# Tuning a nanobody against dTDP-4-dehydrorhamnose 3,5-epimerase

The target is dTDP-4-dehydrorhamnose 3,5-epimerase, an enzyme of rhamnose biosynthesis. The site consists of two loops and the beginning of a strand, mixing acidic and hydrophobic side chains.

Target sequence: MINKKFTNRKIRDCNFEGVKFIEQDAYQDHRGYYYTVYDDTIDSKNNYVRDKISSSSKNVLRGIHGDYKTTKLITCVHGEVYCVIVDNREDSETFAEWSWEILSLHNRNILVLPPGVGLSYLILSESANILYKWAYDGDYPDIDEQFTLKWDDPILDIYWPIDKPILQPRDS

Starting nanobody: DVQLQESGGGLVQAGGSLRLSCAASGSVTRLRNMGWWRQAPGKEREFVARIIRQKYIFLADSVKGRFTISIDSAENTLALQMNRLKPEDTAVYYCFARDDNRYWGQGTQVTVSS

A model of the two together, with the target as the first chain:
């Protein structure tokens, strides 16, 4: 008999308008475990149209990237990352503020980011896989709708647990 | 708790200038994000200008080149110098500040006549 508590979730709002943080249980028995990454109870408002996975090795830092069109659902399906989000919405009371969360296979935590919130993460484990689900209307965001912020931008003053992450050129 | 009080609003002709001031009950140097927002009748409150950690200045596109934001540590105030005012600048102007909490002033009316 399947119990309604079997798929329990705790959803909380973050300090940034429209950002949601989701904690969830896994079903576990002697064979292992499984859990739901996504269903309509997380977000029924947005039409998720594209899923992506990144795979990265230790000390790789991706981001800070975002756009003003896409809602993103982010979760770690292997390994562990130090995830940093940045409010890049000029009309926001929390503009240029940042927050961090640990996303990992073990905690199964999920972030849902509205348009205008930048995403970045630093791989803490030997490797990590991040699943993205993107929601947007119409076409993929144009380059004019995208933004990149530097990981060490002095305006943001982000704390990172290492000094020399591995970056791609546009993120340096 | 920090309390914010705006002053310096009033009626001015188009092309004229006004200087708004926001007095804080605590030290302005403790506040990481300070700024000005405005609300015209029937519209949502909109961002005008901010200064982050007393150093990094951001202005809304509609006011760039006309407005200047500054902190006067000696007077413990945030100021907004508004030059070349236009009728569309007519609004209630609110001082905003943030540390771990957020603080709003009660607002001061600016009216720009044509």
């Amino acid at each position: 008999m399947i119990n309604k508590k079997f798929t329990n979730r705790k959803i909380r709002d973050c300090n940034f308008e429209g950002v949601k943080f989701i904690e969830q249980d896994a079903y576990q028995d002697h064979r292992g475990y499984y859990y739901t990454v996504y269903d309509d109870t997380i977000d029924s408002k947005n039409n998720y149209v594209r899923d992506k996975i990144s795979s990265s090795s230790k000390n790789v830092l991706r981001g800070i990237h975002g756009d003003y069109k896409t809602t993103k659902l982010i979760t770690c399906v292997h390994g562990e990352v130090y995830c940093v989000i940045v409010d890049n919405r000029e009309d926001s009371e929390t503009f240029a503020e940042w927050s961090w969360e640990i996303l990992s296979l073990h905690n199964r935590n999920i972030l849902v980011l509205p348009p205008g919130v930048g995403l970045s993460y630093l791989i803490l484990s030997e490797s990590a896989n991040i699943l993205y689900k993107w929601a947007y209307d119409g076409d993929y965001p144009d380059i004019d709708e995208q933004f990149t912020l530097k990981w060490d931008d002095p305006i943001l003053d982000i704390y990172w647990p290492i000094d020399k992450p591995i970056l791609q050129p546009r993120d340096s | 708790d920090v309390q914010l009080q705006e002053s310096g609003g009033g009626l001015v002709q188009a092309g004229g200038s006004l200087r708004l001031s926001c007095a804080a009950s605590g030290s302005v140097t403790r506040l990481r994000n300070m700024g000005w927002w405005r609300q015209a009748p029937g519209k949502e409150r909109e961002f005008v200008a901010r200064i982050i950690r007393q150093k990094y200045i951001f202005l809304a596109d509609s006011v760039k080149g006309r407005f200047t934001i500054s902190i006067d540590s000696a007077e413990n105030t945030l100021a907004l110098q508004m030059n070349r005012l236009k009728p569309e600048d007519t609004a209630v102007y609110y001082c905003f500040a943030r540390d771990d909490n957020r603080y709003w002033g009660q607002g001061t009316q600016v009216t720009v006549s044509s």

Numbering runs sequentially along each chain, with no antibody scheme. The site spans target Glu90 to Glu97 and Pro154 to Asp157, and the nanobody initially meets it with its framework and the binding loops CDR2 and CDR3. All structures and binding outcomes here are computed, not measured. Each variant is built on the template, the best design so far.

## Arg50→Tyr and Arg102→Tyr

Do these changes leave binding as it is?

Result: No, predicted binding drops sharply. In the template, binder Arg50 hydrogen-bonds to the backbone of target Glu90 and Ser92 and rests against Phe95, while binder Arg102 forms a salt bridge with target Glu93. The variant cannot be placed reliably. Losing positive charge beside acidic residues may be why, though neither change is tested alone.

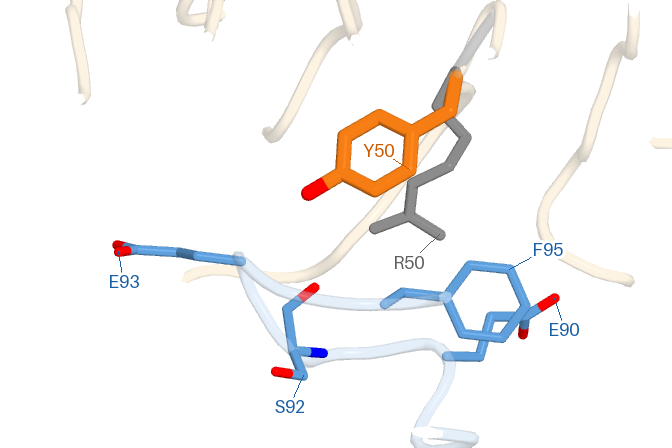
Arg50→Tyr overlaid on the template's pose, with the old side chain gray, the new one orange, and target Glu90, Ser92, Glu93 and Phe95 blue. These views use one predicted model apiece and draw its polar contacts as dashes; the text follows the consensus of the predictions, so the two can differ.

## Arg50→Glu and Arg98→Ser

Does this pair tend to improve or spoil binding?

Result: It is predicted to spoil it badly, and no dependable complex emerges. Binder position 50 now brings a negative charge toward target Glu90, and serine cannot reproduce binder Arg98's salt bridge to target Glu97. Either could contribute.

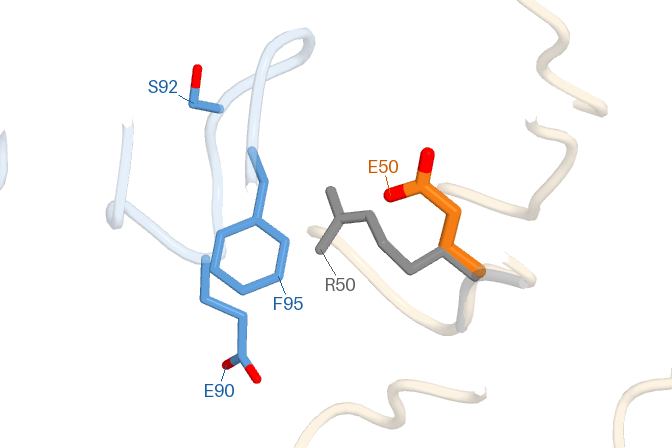
Arg50→Glu overlaid on the template's pose, beside target Glu90, Ser92 and Phe95.

## Thr29→Ser and Met34→Ile

Will the target be bound less tightly after these CDR1 changes?

Result: No, more tightly in the model, and this variant becomes the template. Neither position keeps a steady contact with the target, before or after. Binder Ile52 shifts from target Phe95 to Ala96, but the contacts do not explain the gain.

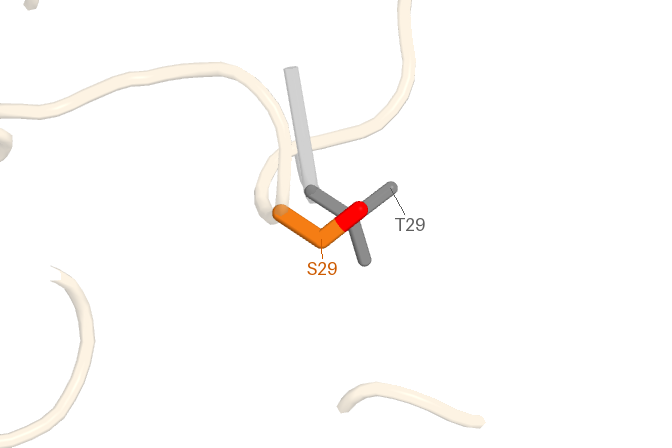
Thr29→Ser, with no target residue near enough to draw.

## Arg32→His and Phe96→Arg

If these changes were adopted, would they be worth keeping?

Result: No, predicted binding declines steeply, with no reliable placement. In the template, binder Arg32 only grazes target Leu156, while binder Phe96 in CDR3 lies against target Glu93. Arginine might seem a natural partner for glutamate, but the flat ring may fit better there. The histidine could also be responsible.

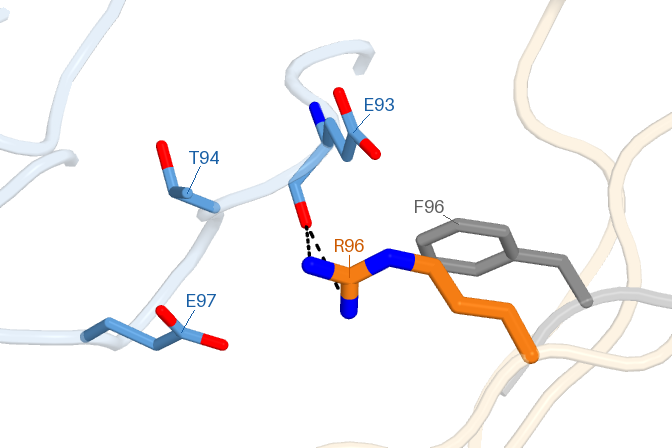
Phe96→Arg beside target Glu93, Thr94 and Glu97.

## Arg53→Tyr

Does this CDR2 change weaken the interaction?

Result: Yes, the modelled interaction weakens. Binder Arg53 hydrogen-bonds to the backbone of target Pro154, touches Ile155 and forms a salt bridge with Asp157. Tyrosine only rests against Asp157, so the lost polar contacts are a likely cause. Elsewhere, binder Ile52 returns to target Phe95, and binder Arg98 leaves target Thr94.

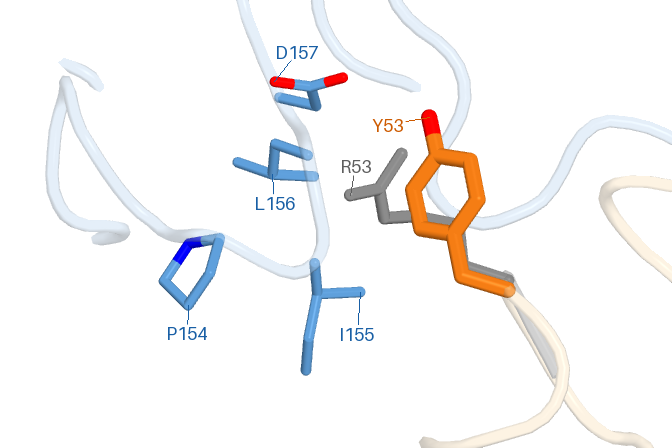
Arg53→Tyr beside target Pro154, Ile155, Leu156 and Asp157.

## Asn33→Thr and Arg50→Lys

Does binding stay the same with this pair?

Result: No, computed binding falls a long way. Binder Lys50 keeps arginine's contacts, while position 33 trades a light touch on target Glu93 and Phe95 for one on Glu97. Binder Trp37 loses target Asp91 and Ser92, and binder Ile52 loses target Ala96. These losses may outweigh new contacts from binder Arg32 and Arg102 to target Glu97 and Asn15, respectively.

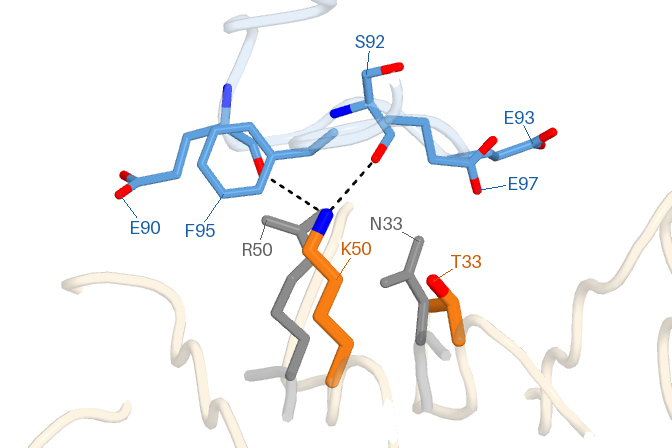
Arg50→Lys and Asn33→Thr beside target Glu90, Ser92, Glu93, Phe95 and Glu97.

## Asn33→Tyr and Ile52→Leu

Would you expect these changes to help or harm binding?

Result: They harm predicted binding severely. Binder Ile52 sits against target Ala96, whereas leucine, branching farther from the backbone, merely brushes Phe95, Ala96 and Ile155. Binder Tyr33 makes only glancing contacts, and binder Arg53 no longer lies against target Asp157. Together these suggest a poorer fit.

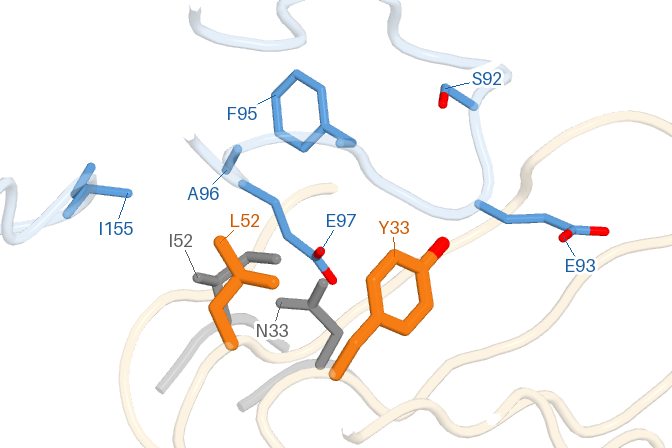
Ile52→Leu and Asn33→Tyr beside target residues including Glu93, Phe95, Ala96 and Ile155.

## Asn33→Arg and Arg102→His

Will the target be held less tightly after these changes?

Result: Yes, less tightly by prediction. Binder Arg33 gains hydrogen bonds to the backbone of target Phe95 and Ala96 and a salt bridge with Glu97. However, binder His102 loses the salt bridge to target Glu93, binder Arg53 loses packing against target Asp157, and binder Ile52 moves to target Phe95. The new bonds apparently do not repay the losses.

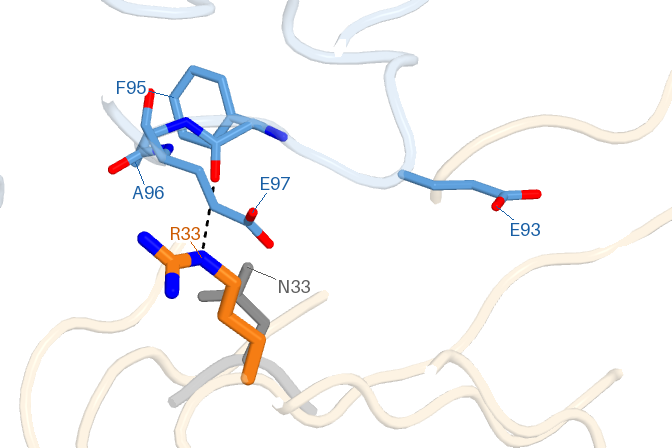
Asn33→Arg beside target Glu93, Phe95, Ala96 and Glu97.

## Arg50→Met and Phe58→Leu

Would these CDR2 changes be worth keeping?

Result: No, modelled binding declines greatly, and the complex becomes uncertain. Methionine's side chain cannot donate binder Arg50's hydrogen bonds, and leucine lacks the ring that binder Phe58 sets against target Phe95 and Ile155. Both losses may matter.

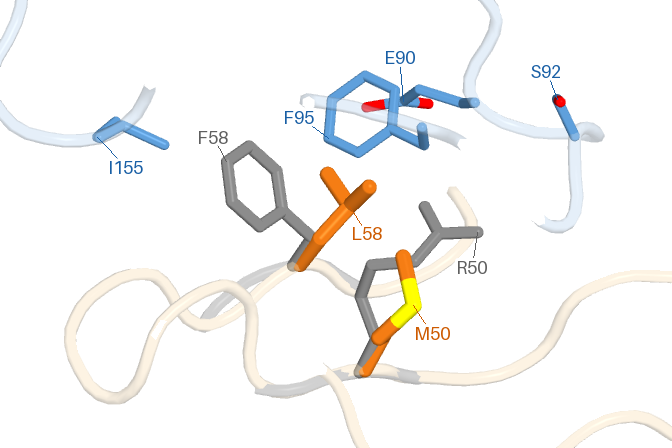
Phe58→Leu and Arg50→Met overlaid on the template's pose, beside target Glu90, Ser92, Phe95 and Ile155.

## Phe58→Leu

Does this change alone weaken the interaction?

Result: Yes, the predicted interaction is much weaker. Binder Leu58 still meets target Phe95 but no longer reaches Ile155. Hydrophobicity alone seems insufficient, since the larger ring spans both target loops.

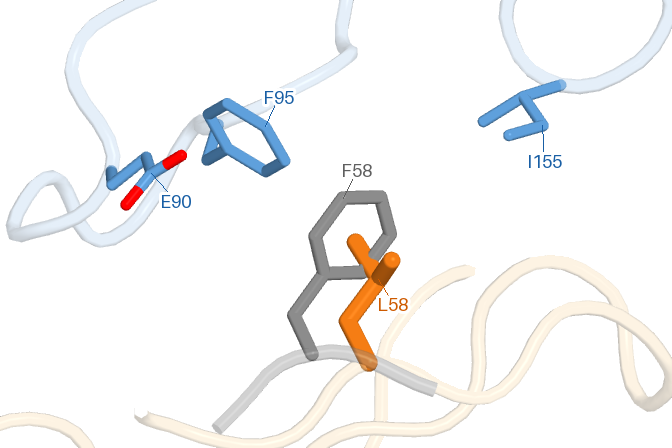
Phe58→Leu beside target Glu90, Phe95 and Ile155.

## Asp99→Tyr

Does this CDR3 change leave binding unaffected?

Result: No, computed binding goes down. Binder Asp99 skims target Glu97, while tyrosine finds no lasting partner. Binder Arg102 gains packing against target Glu93, so the contacts offer no clear explanation.

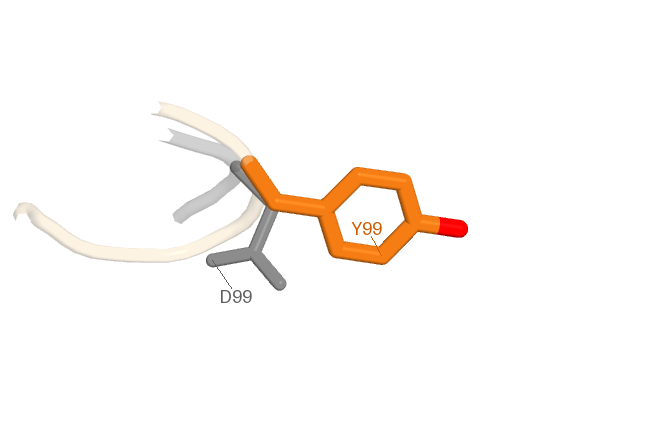
Asp99→Tyr, with no target residue close enough to show.

## Arg50→Thr

Does threonine here tend to improve or spoil binding?

Result: It spoils predicted binding badly, leaving no trustworthy placement. This variant isolates binder position 50. Threonine is polar but short and neutral, and probably cannot reach the backbone of target Glu90 and Ser92.

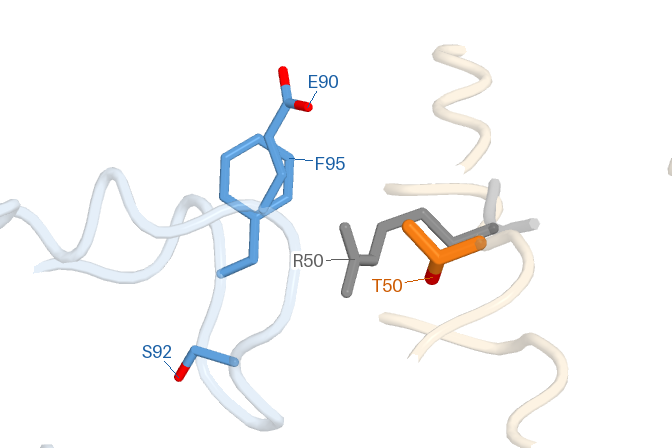
Arg50→Thr overlaid on the template's pose, beside target Glu90, Ser92 and Phe95.

## Arg50→Lys and Phe58→Leu

Will this pair loosen the hold on the target?

Result: Yes, the predicted hold is far looser, with no settled arrangement. Binder Lys50 preserves the charge facing target Glu90, but binder Leu58 is already costly alone, so lysine's share remains unknown.

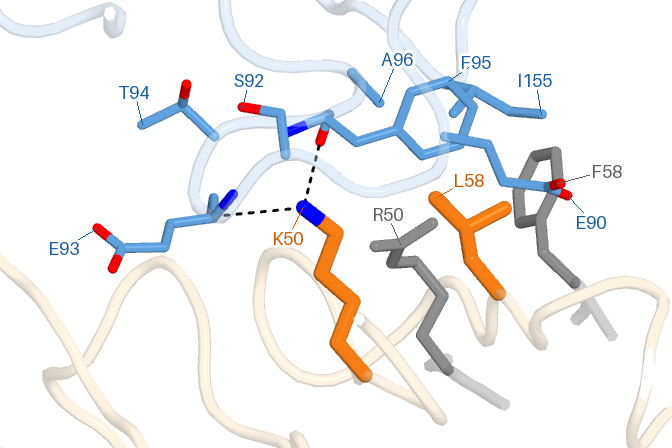
Arg50→Lys and Phe58→Leu beside target residues including Glu90, Ser92, Phe95 and Ile155.

## Asn33→Gln

If this CDR1 change were adopted, would it be worth keeping?

Result: Yes, predicted binding improves, and Gln33 joins the template. Binder Asn33 only brushes target Glu93 and Phe95, whereas glutamine hydrogen-bonds to the Glu93 backbone. Its extra methylene probably brings the same amide group within reach.

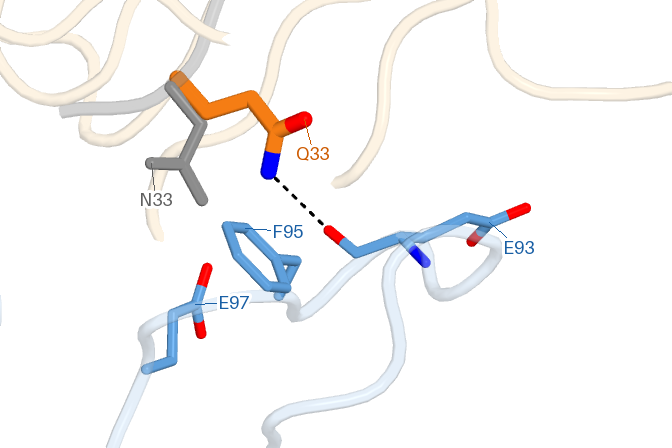
Asn33→Gln beside target Glu93, Phe95 and Glu97.

## Arg50→Met

Does this change by itself weaken the interaction?

Result: Yes, drastically in the model, which finds no convincing complex. Methionine is long enough that it might lie against target Phe95, but it lacks arginine's charge and hydrogen-bond donors. Length alone appears inadequate.

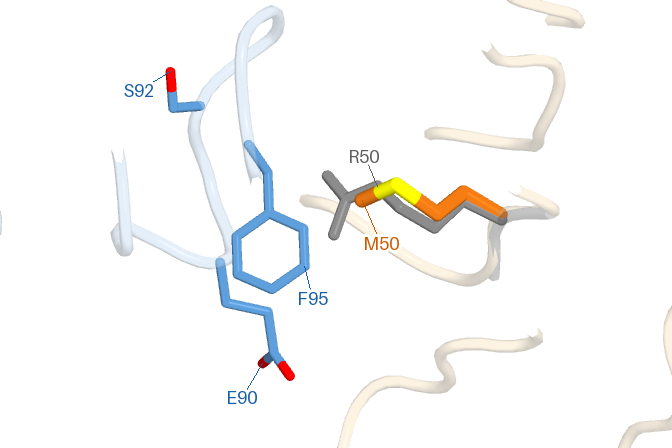
Arg50→Met overlaid on the template's pose, beside target Glu90, Ser92 and Phe95.

## Tyr56→Phe and Arg102→Ser

Do these changes leave binding where it is?

Result: No, predicted binding goes up, and both are kept. Binder Phe56 retains tyrosine's contacts with target Pro154 and Ile155, suggesting the hydroxyl is dispensable. Binder Ser102 hydrogen-bonds to target Glu93, replacing arginine's salt bridge there and its bond to the target Asn15 backbone. Binder Arg32 gains contact with target Glu97, while binder Trp37 and Arg98 lose target Glu93 and Thr94, respectively. Neither change can be credited alone.

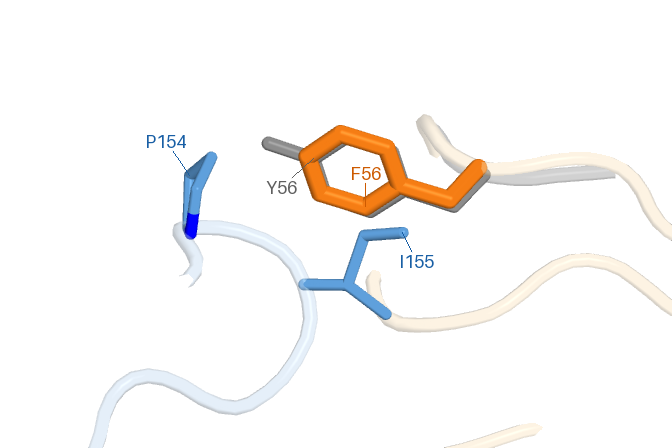
Tyr56→Phe beside target Pro154 and Ile155.

## What the target wants from a binder

The best design carries Thr29→Ser, Asn33→Gln, Met34→Ile, Tyr56→Phe and Arg102→Ser. It is predicted to bind far better than the start, with a confidently modelled interface.

Final sequence: DVQLQESGGGLVQAGGSLRLSCAASGSVSRLRQIGWWRQAPGKEREFVARIIRQKFIFLADSVKGRFTISIDSAENTLALQMNRLKPEDTAVYYCFARDDNSYWGQGTQVTVSS

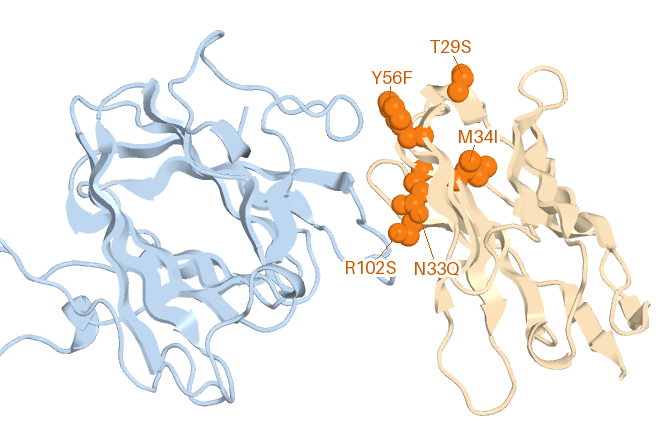
The final complex, with the target pale blue, the binder pale orange and the changed side chains as orange spheres.

The predictions favor arginine at binder position 50, bonding to the backbone of target Glu90 and Ser92, and phenylalanine at 58, spanning target Phe95 and Ile155. They also favor binder Arg53 and an aromatic ring at 56 along the target's Pro154 loop, and binder Gln33 reaching the backbone of target Glu93.

Around these, binder Arg32 and Arg98 pair with target Glu97, and binder Ile52 meets target Ala96. Binder Trp37, Phe47, Phe96 and Trp104 line the target from Glu90 to Glu93. Serine serves at binder position 102, at least alongside Phe56.

The predictions argue against replacing binder Arg50, shrinking Phe58 to leucine, or placing tyrosine at 53 or 99. Overall, they favor modest changes that preserve the central backbone hydrogen bonds and the aromatic bridge between the target's loops.